# Mutating a nanobody against a thioesterase domain-containing protein

## The starting design

The starting design is a 112-residue nanobody directed at a thioesterase domain-containing protein. All structures and outcomes here come from a prediction model and may not reflect real binding.

Target sequence: MSPSETAPPDPAALLAAMPFAARLGVELHEAAPDRTVGSLPWSPEACTAGGVLHGGALMALADSVGAVCAYLNLPQGARTSTVESKTNFLRPVTSGRVHATARPLHVGGTLVVVQTDLRDDKDRLVGQTTQTQIVLAARSGAAG

Starting nanobody: EVQLVESGGGLVQAGGSLRLSCVASGITIEDLIVAWYRQPPGNERDWVATIGVGYTFYADSVKGRFTVSRDNAKNTLYLQMNSLEPEDTATYYCWDFYDKIWGQGTLVTVSS

Structure prediction before any mutation:
């Protein structure tokens, strides 16, 4: 056994903890406390009327990538839930993929605030989400 | 202290089956999200399967052959491995999502 092999799991494993994000088709590409990156393809099934990617799909992408970012900033054994999330939708997406990059704005004992930029394949800002995550203490029997 | 201990590894012929156990102590498994990983000799750890509350996910390479489950009374998670292939040879680990801890691993060797 090699102790040096205890690095955090790859992004695919973190996605597997979030069944809705996985079902929606979210992919995670990077997962670090200061930067978490994911993406979601445009698809006809994910559109609103007129072939534009649904705002709810963008929100789900941002929520998922932002939650991973928050999770990576939690004390060991702690959990998190979303208290508030706000998305500004700045440009329609009609093809390709949307790329989400999440970074913490604040990491405290009670709250983690994460900002996620949403960009299209031409690197244009299509939306931006800020979400507040509450830090929930480890459950009874979890902490040493 | 929270600990995970894997067991049940061994040598098995191709086509055979093996059940691995991951026993938790210091934490109740009922609400855990636990992933199984494997590390083939000389390679990086690969994700195998995840069990959460009310759901499971599997890597494409093991779908239909491997099944994860939990037994709350024994505080134990299981990885049932069927139709084993030599490519399944690896040290198998369980990983606790919330505590971010690994078990020590159990070696599975599949011979042709």
């Amino acid at each position: 056994m090699s102790p040096s092999e205890t690095a955090p799991p790859d992004p695919a494993a973190l996605l597997a903890a979030m069944p809705f994000a996985a079902r929606l088709g979210v992919e995670l590409h990077e997962a670090a406390p200061d930067r978490t990156v994911g993406s979601l393809p445009w698809s006809p099934e994910a559109c609103t009327a007129g072939g534009v990617l649904h705002g709810g799909a963008l929100m789900a992408l941002a929520d998922s990538v932002g939650a991973v970012c928050a999770y990576l900033n939690l004390p060991q054994g702690a959990r998190t839930s979303t208290v508030e999330s706000k998305t500004n939708f700045l440009r329609p997406v009609t093809s390709g993929r949307v790329h989400a990059t999440a970074r913490p704005l604040h990491v405290g004992g009670t709250l983690v605030v994460v900002q996620t930029d949403l960009r299209d394949d031409k690197d244009r800002l299509v939306g931006q989400t800020t979400q507040t995550q509450i830090v929930l203490a480890a459950r009874s029997g979890a902490a040493g | 202290e929270v600990q995970l201990v894997e067991s049940g590894g061994g040598l098995v012929q191709a086509g055979g089956s093996l059940r691995l156990s991951c026993v938790a102590s210091g934490i109740t498994i009922e609400d855990l999200i636990v992933a199984w990983y494997r590390q083939p000799p000389g390679n990086e750890r690969d994700w195998v399967a995840t069990i959460g509350v009310g759901y499971t996910f599997y890597a494409d390479s093991v779908k239909g052959r491997f099944t994860v489950s939990r037994d709350n009374a024994k505080n134990t998670l299981y990885l049932q491995m069927n139709s084993l292939e030599p490519e399944d040879t690896a040290t198998y680990y369980c990983w606790d999502f919330y505590d971010k801890i690994w078990g020590q691993g159990t070696l599975v060797t599949v011979s042709s």

Numbering is sequential along each chain, without an antibody scheme. The binder's Y37, W47, I33, T50, Y55, F57 and F97 cover an alanine-rich helical patch on the target, around A13, A16 and A17. CDR3 also hydrogen-bonds to target Y71, Q76 and G77, while D31 in CDR1 forms a salt bridge with target R139.

All mutations are in the binder. Each mutant is built from and compared with the incumbent, the best design so far.

## T50S, Y98R and D99Y

T50 in CDR2 rests on target A16. In CDR3, Y98 lies against target R79 and bonds backbone to backbone with G77, while D99's backbone bonds to target Q76. The mutant is predicted to roughly preserve affinity and is not adopted.

The backbone bonds survive. Y99 adds contact with Q76 and G77, but S50 only grazes A16 and R98 puts positive charge beside R79, so gains and losses may cancel.

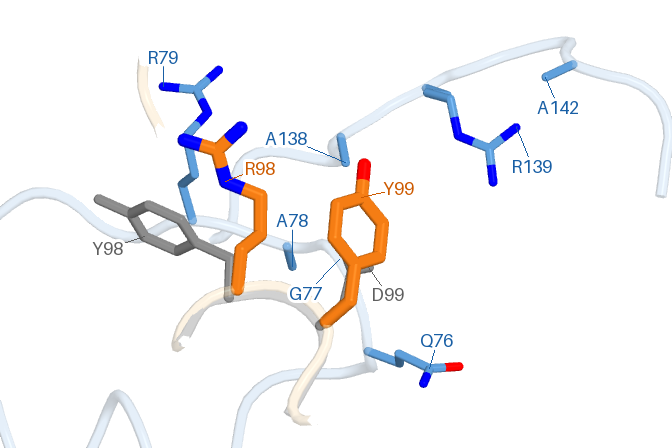
Y98R and D99Y near target Q76, G77 and R79, with old side chains gray, new ones orange and target residues blue. The close-ups each come from a single predicted structure, whose polar contacts are dashed; the text follows the consensus of the predictions, so the two can differ.

## T50V and D99N

T50 touches target A16, and D99 bonds to target Q76 through its backbone. These mutations make predicted binding much stronger, and the mutant becomes the incumbent.

V50 reaches target A13, A16 and A17, while N99 keeps the backbone bond. Trading threonine's hydroxyl for a methyl plausibly suits the nonpolar alanines, although removing the charge at 99 may also contribute.

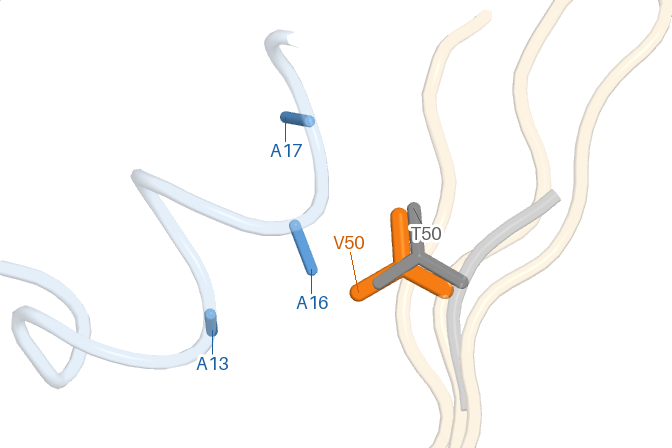
T50V beside target A13, A16 and A17.

## F57Y, Y98F and N99D

F57 in CDR2 covers target A16, P19 and A22, while Y98 and N99 hold the target's Q76–R79 stretch. This set is predicted to underperform the incumbent.

Y57 loses P19, while F98 and D99 retain their predecessors' contacts. The lost contact, the missing hydroxyl at 98 or the restored charge at 99 could be responsible.

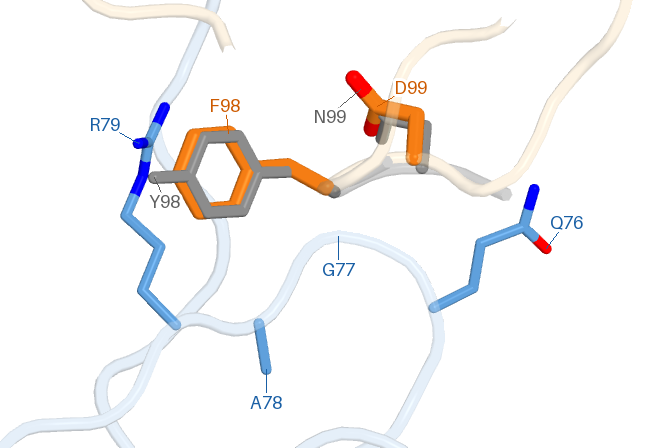
Y98F and N99D beside target Q76, G77 and R79.

## F57W and Y98V

F57 lies on target A16, P19 and A22, and Y98 meets target G77 and R79. Computed affinity is lower than the incumbent's.

W57 loses P19, and V98 still contacts G77 and R79. Tryptophan may be too bulky at 57, or valine may cover the arginine less well than tyrosine does.

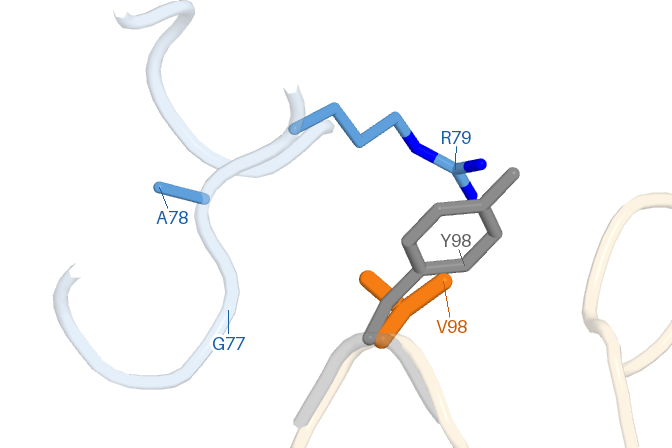
Y98V beside target G77, A78 and R79.

## D31S and Y98F

In the incumbent, D31 forms salt bridges with target R79 and R139, and Y98 also lies against R79. The binder bearing these mutations is expected to stick less well.

S31 merely brushes R79, whereas F98 preserves the tyrosine's contacts. Losing the salt bridges is the likelier cause, though Y98F is not tested alone.

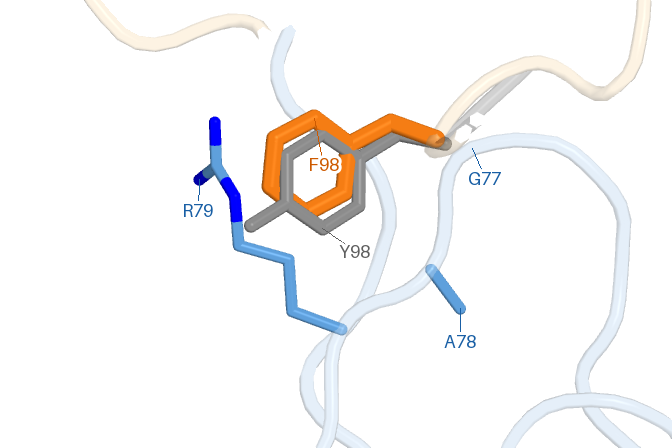
Y98F beside target G77, A78 and R79.

## V50Y, F57L and F97S

V50 and F57 cover the target's helical patch, and F97 in CDR3 sits against target A13, L14 and A17. Once the mutations are introduced, the predicted interaction weakens greatly.

The model cannot place this mutant reliably. Tyrosine may crowd the space valine fills, while serine removes a large hydrophobic surface at 97.

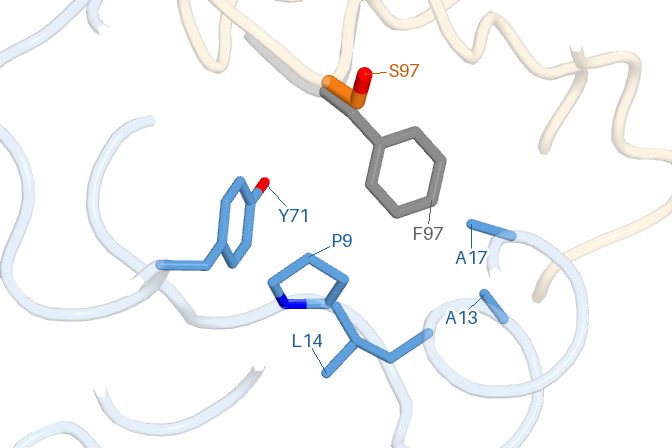
F97S near target A13, L14, A17 and Y71, with the mutant laid onto the earlier design's pose.

## Y55F and F97S

Y55 in CDR2 lies on target A17 and P19 and hydrogen-bonds to the A17 backbone. F97 covers target A13, L14 and A17. The mutant is predicted to lower affinity sharply.

No dependable binding arrangement emerges. Losing the hydroxyl at 55, the ring at 97, or both could loosen the hold around A17.

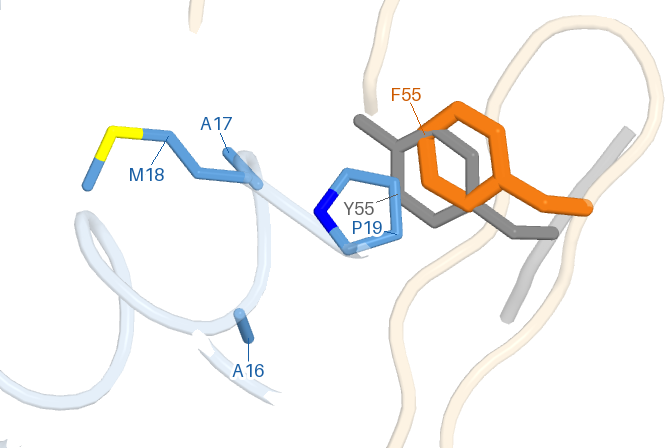
Y55F near target A16, A17 and P19.

## I27K and L32E

In CDR1, I27 grazes target G141 and L32 grazes target R79. The mutations make little difference to predicted binding, and the incumbent stays.

K27 has no lasting target contact. E32 gains a salt bridge to R79 as binder D31 loses its own, suggesting that one acid simply replaces the other.

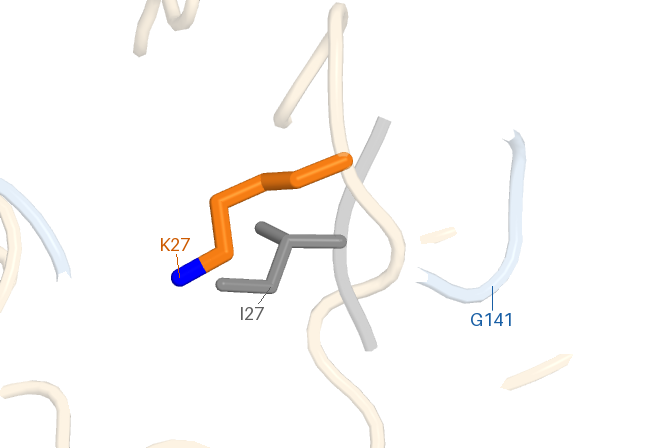
I27K near target G141.

## T56S and F57M

In CDR2, T56 makes no consistent target contact, while F57 touches target A16, P19 and A22. This pair is predicted to outperform the incumbent and is carried forward.

S56 remains out of contact, and M57 keeps only A16. Binder Y37 gains a hydrogen bond to target D10, but so it does in the less favored F57Y and F57W mutants. The contacts do not explain the gain.

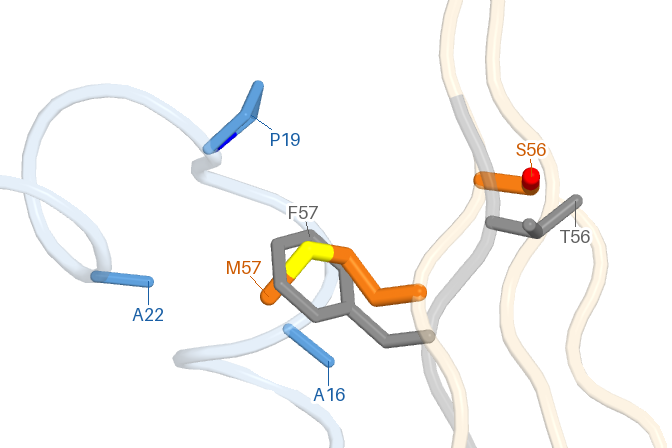
T56S and F57M near target A16, P19 and A22.

## I29V, V50T and Y55W

I29 in CDR1 has no regular target contact, V50 touches target A16 and A17, and Y55 bonds to the A17 backbone. Computed affinity falls below the incumbent's.

V29 stays clear of the target and T50 loses A17. W55 covers A16, A17 and P19 but lacks the hydrogen bond, and binder F97 loses target A13 and L14. A poorer fit to the helix is the likely cause.

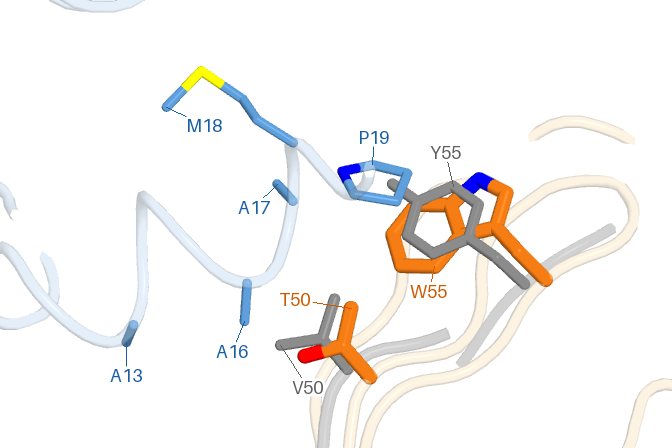
V50T and Y55W beside target A13, A16, A17 and P19.

## G26L, T28S and W95I

In CDR1, G26 brushes target G141 and T28 makes no steady contact. W95 in CDR3 rests on target P9. The binder bearing these mutations is expected to stick better and becomes the incumbent.

L26 and S28 only graze target G141, and I95 grazes A7. Elsewhere, binder R45 gains a salt bridge to target E5, Y37 bonds to the target's D10 backbone, and K100 trades its bonds to target Y71 and L74 for a backbone bond with A7. The smaller residue at 95 may let the target's N-terminal segment settle closer, though its effect is not isolated.

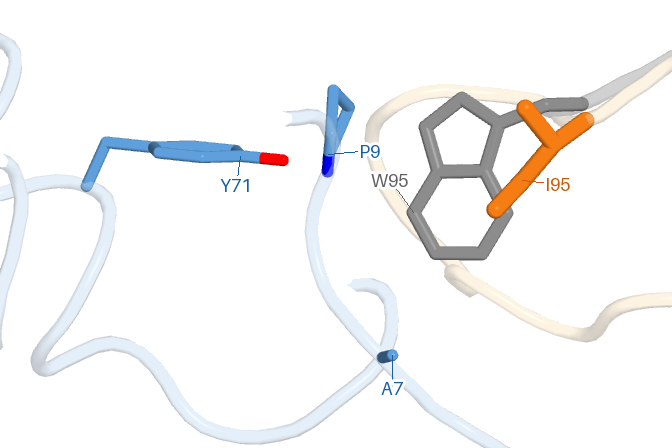
W95I near target A7, P9 and Y71.

## D31F and K100E

D31 pairs with target R79 and R139. K100 in CDR3 lies along target A7, P8 and Y71 and bonds to the A7 backbone. With these mutations, the modelled interaction weakens greatly.

The mutant's placement is uncertain. Phenylalanine cannot form the salt bridges, and glutamate reverses the charge beside the target's acidic N-terminal segment, so either could contribute.

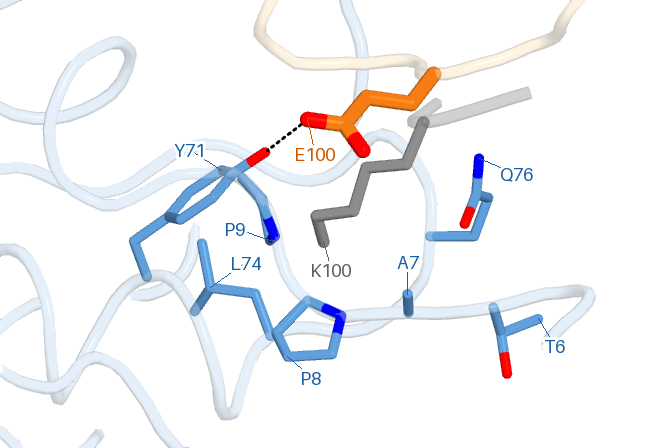
K100E near target A7, P8 and Y71.

## S28L and K100I

S28 skims target G141, while K100 contacts target A7, P8 and Y71. The mutant is predicted to lower affinity substantially.

L28 leans on G141, and I100 touches target P8 and P9, with its backbone bonding to Q76 instead of A7. Salt bridges from binder R45 to target E5 and from D31 to R79 disappear, as does Y37's bond to the D10 backbone. The new hydrophobic contacts apparently fail to compensate.

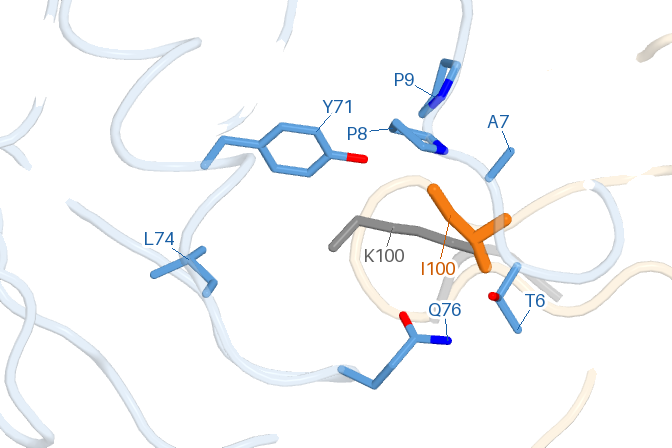
K100I near target A7, P8, P9, Y71 and Q76.

## I27V, D31N and I101L

I27 lightly touches target R139 and G141, and D31 pairs with target R79 and R139. I101 in CDR3 brushes target E5, T6 and Q76. These mutations make predicted binding much weaker.

No trustworthy complex results. The other changes are conservative and peripheral, so suspicion falls on D31N, which keeps aspartate's shape but removes its charge.

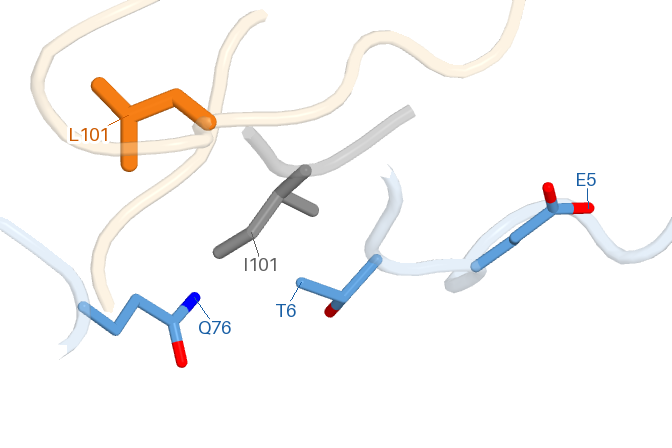
I101L near target E5, T6 and Q76, with the mutant laid onto the earlier design's pose.

## E30G and Y55S

E30 in CDR1 has no sustained target contact, whereas Y55 covers target A17 and P19. This pair is predicted to underperform the incumbent by a wide margin.

The model settles on no clear pose. Serine lacks the ring and is probably too short to reach the A17 backbone, while glycine may also loosen CDR1.

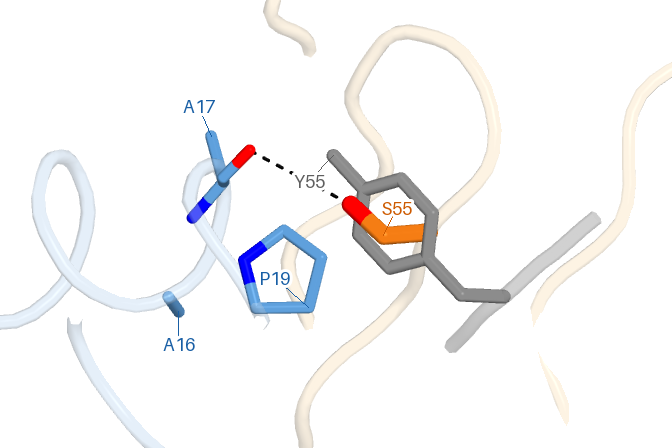
Y55S near target A16, A17 and P19.

## Y98W and N99D

Y98 lies against target G77 and R79, and N99's backbone bonds to target Q76. Computed affinity is far lower than the incumbent's.

The position of the binder is unresolved. The larger ring may disturb CDR3's backbone pairing, and the charge at 99 may add a penalty, consistent with the earlier N99D mutant.

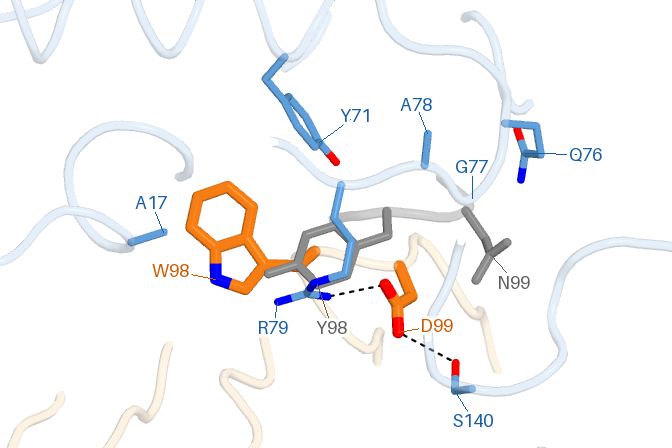
Y98W and N99D near target Q76, G77 and R79.

## I27N and Y55L

I27 grazes target R139 and G141, while Y55 covers target A17 and P19 and bonds to the A17 backbone. The binder bearing this pair is expected to stick far less well.

It cannot be positioned with confidence. Leucine offers neither tyrosine's flat ring nor its hydroxyl, though a polar residue at 27 could also unsettle CDR1.

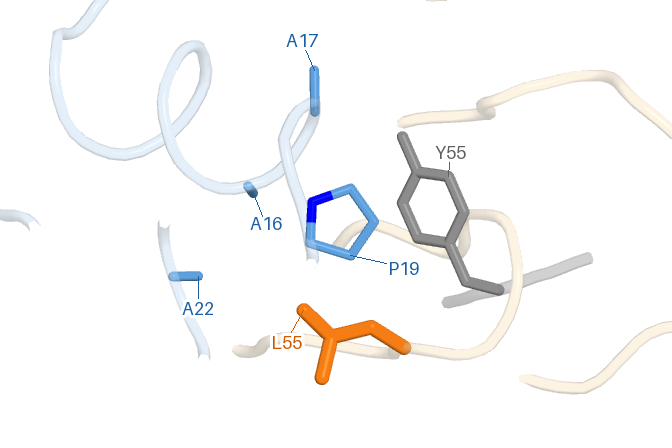
Y55L near target A16, A17, P19 and A22.

## L32I and Y55L

L32 brushes target R79, and Y55 holds target A17 and P19. Once these mutations are introduced, the predicted interaction weakens markedly.

Again no reliable pose emerges. The same result with a different, conservative partner mutation points toward Y55L as the cause.

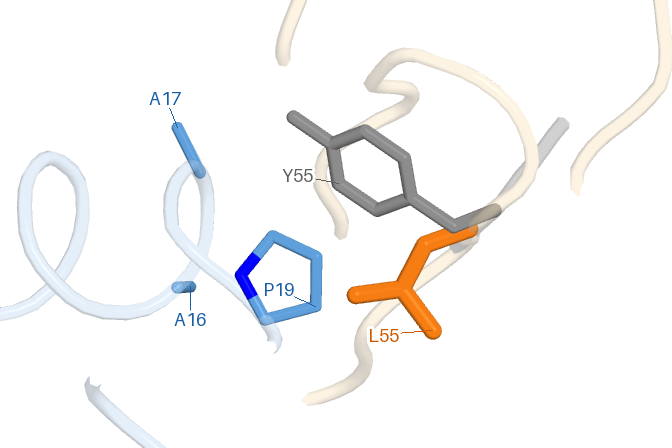
Y55L near target A16, A17 and P19, with the mutant laid onto the earlier design's pose.

## The final design

The best design carries G26L, T28S, T50V, T56S, F57M, W95I and D99N. It is predicted to bind far better than the start, with a confidently modelled interface.

Final sequence: EVQLVESGGGLVQAGGSLRLSCVASLISIEDLIVAWYRQPPGNERDWVAVIGVGYSMYADSVKGRFTVSRDNAKNTLYLQMNSLEPEDTATYYCIDFYNKIWGQGTLVTVSS

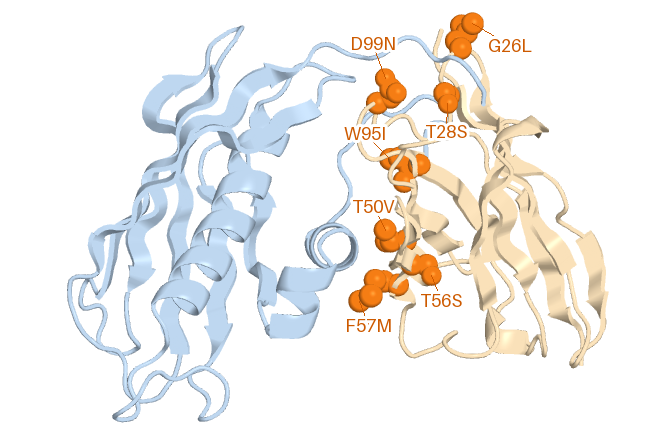
The final complex, with the target pale blue, the binder pale orange and side chains that differ from the start as orange spheres.

## What this target wants from a binder

Because mutations come in groups, single-position preferences are inferences. On the target's alanine-rich helix, the predictions favor nonpolar cover from binder W47, a compact valine at 50, methionine at 57 and phenylalanine at 97. Tyrosine at 55 supplies both a ring and a hydrogen bond to the target's A17 backbone, and every mutant replacing it fares worse.

Opposite target R79 and R139, the predictions favor aspartate at 31, and a second acid at 32 brings no evident gain. Binder positions 98 and 99 engage target G77 and Q76 through their backbones, with tyrosine and neutral asparagine in the best design. Along the target's N-terminal segment, they favor lysine at 100, supported by framework Y37, R45 and W102, and possibly a smaller residue at 95.

The changes to avoid are removing the charge at 31, replacing Y55 or K100, and shrinking F97 to serine. Larger rings at 50, 57 or 98 and a return to aspartate at 99 also accompany weaker predicted binding.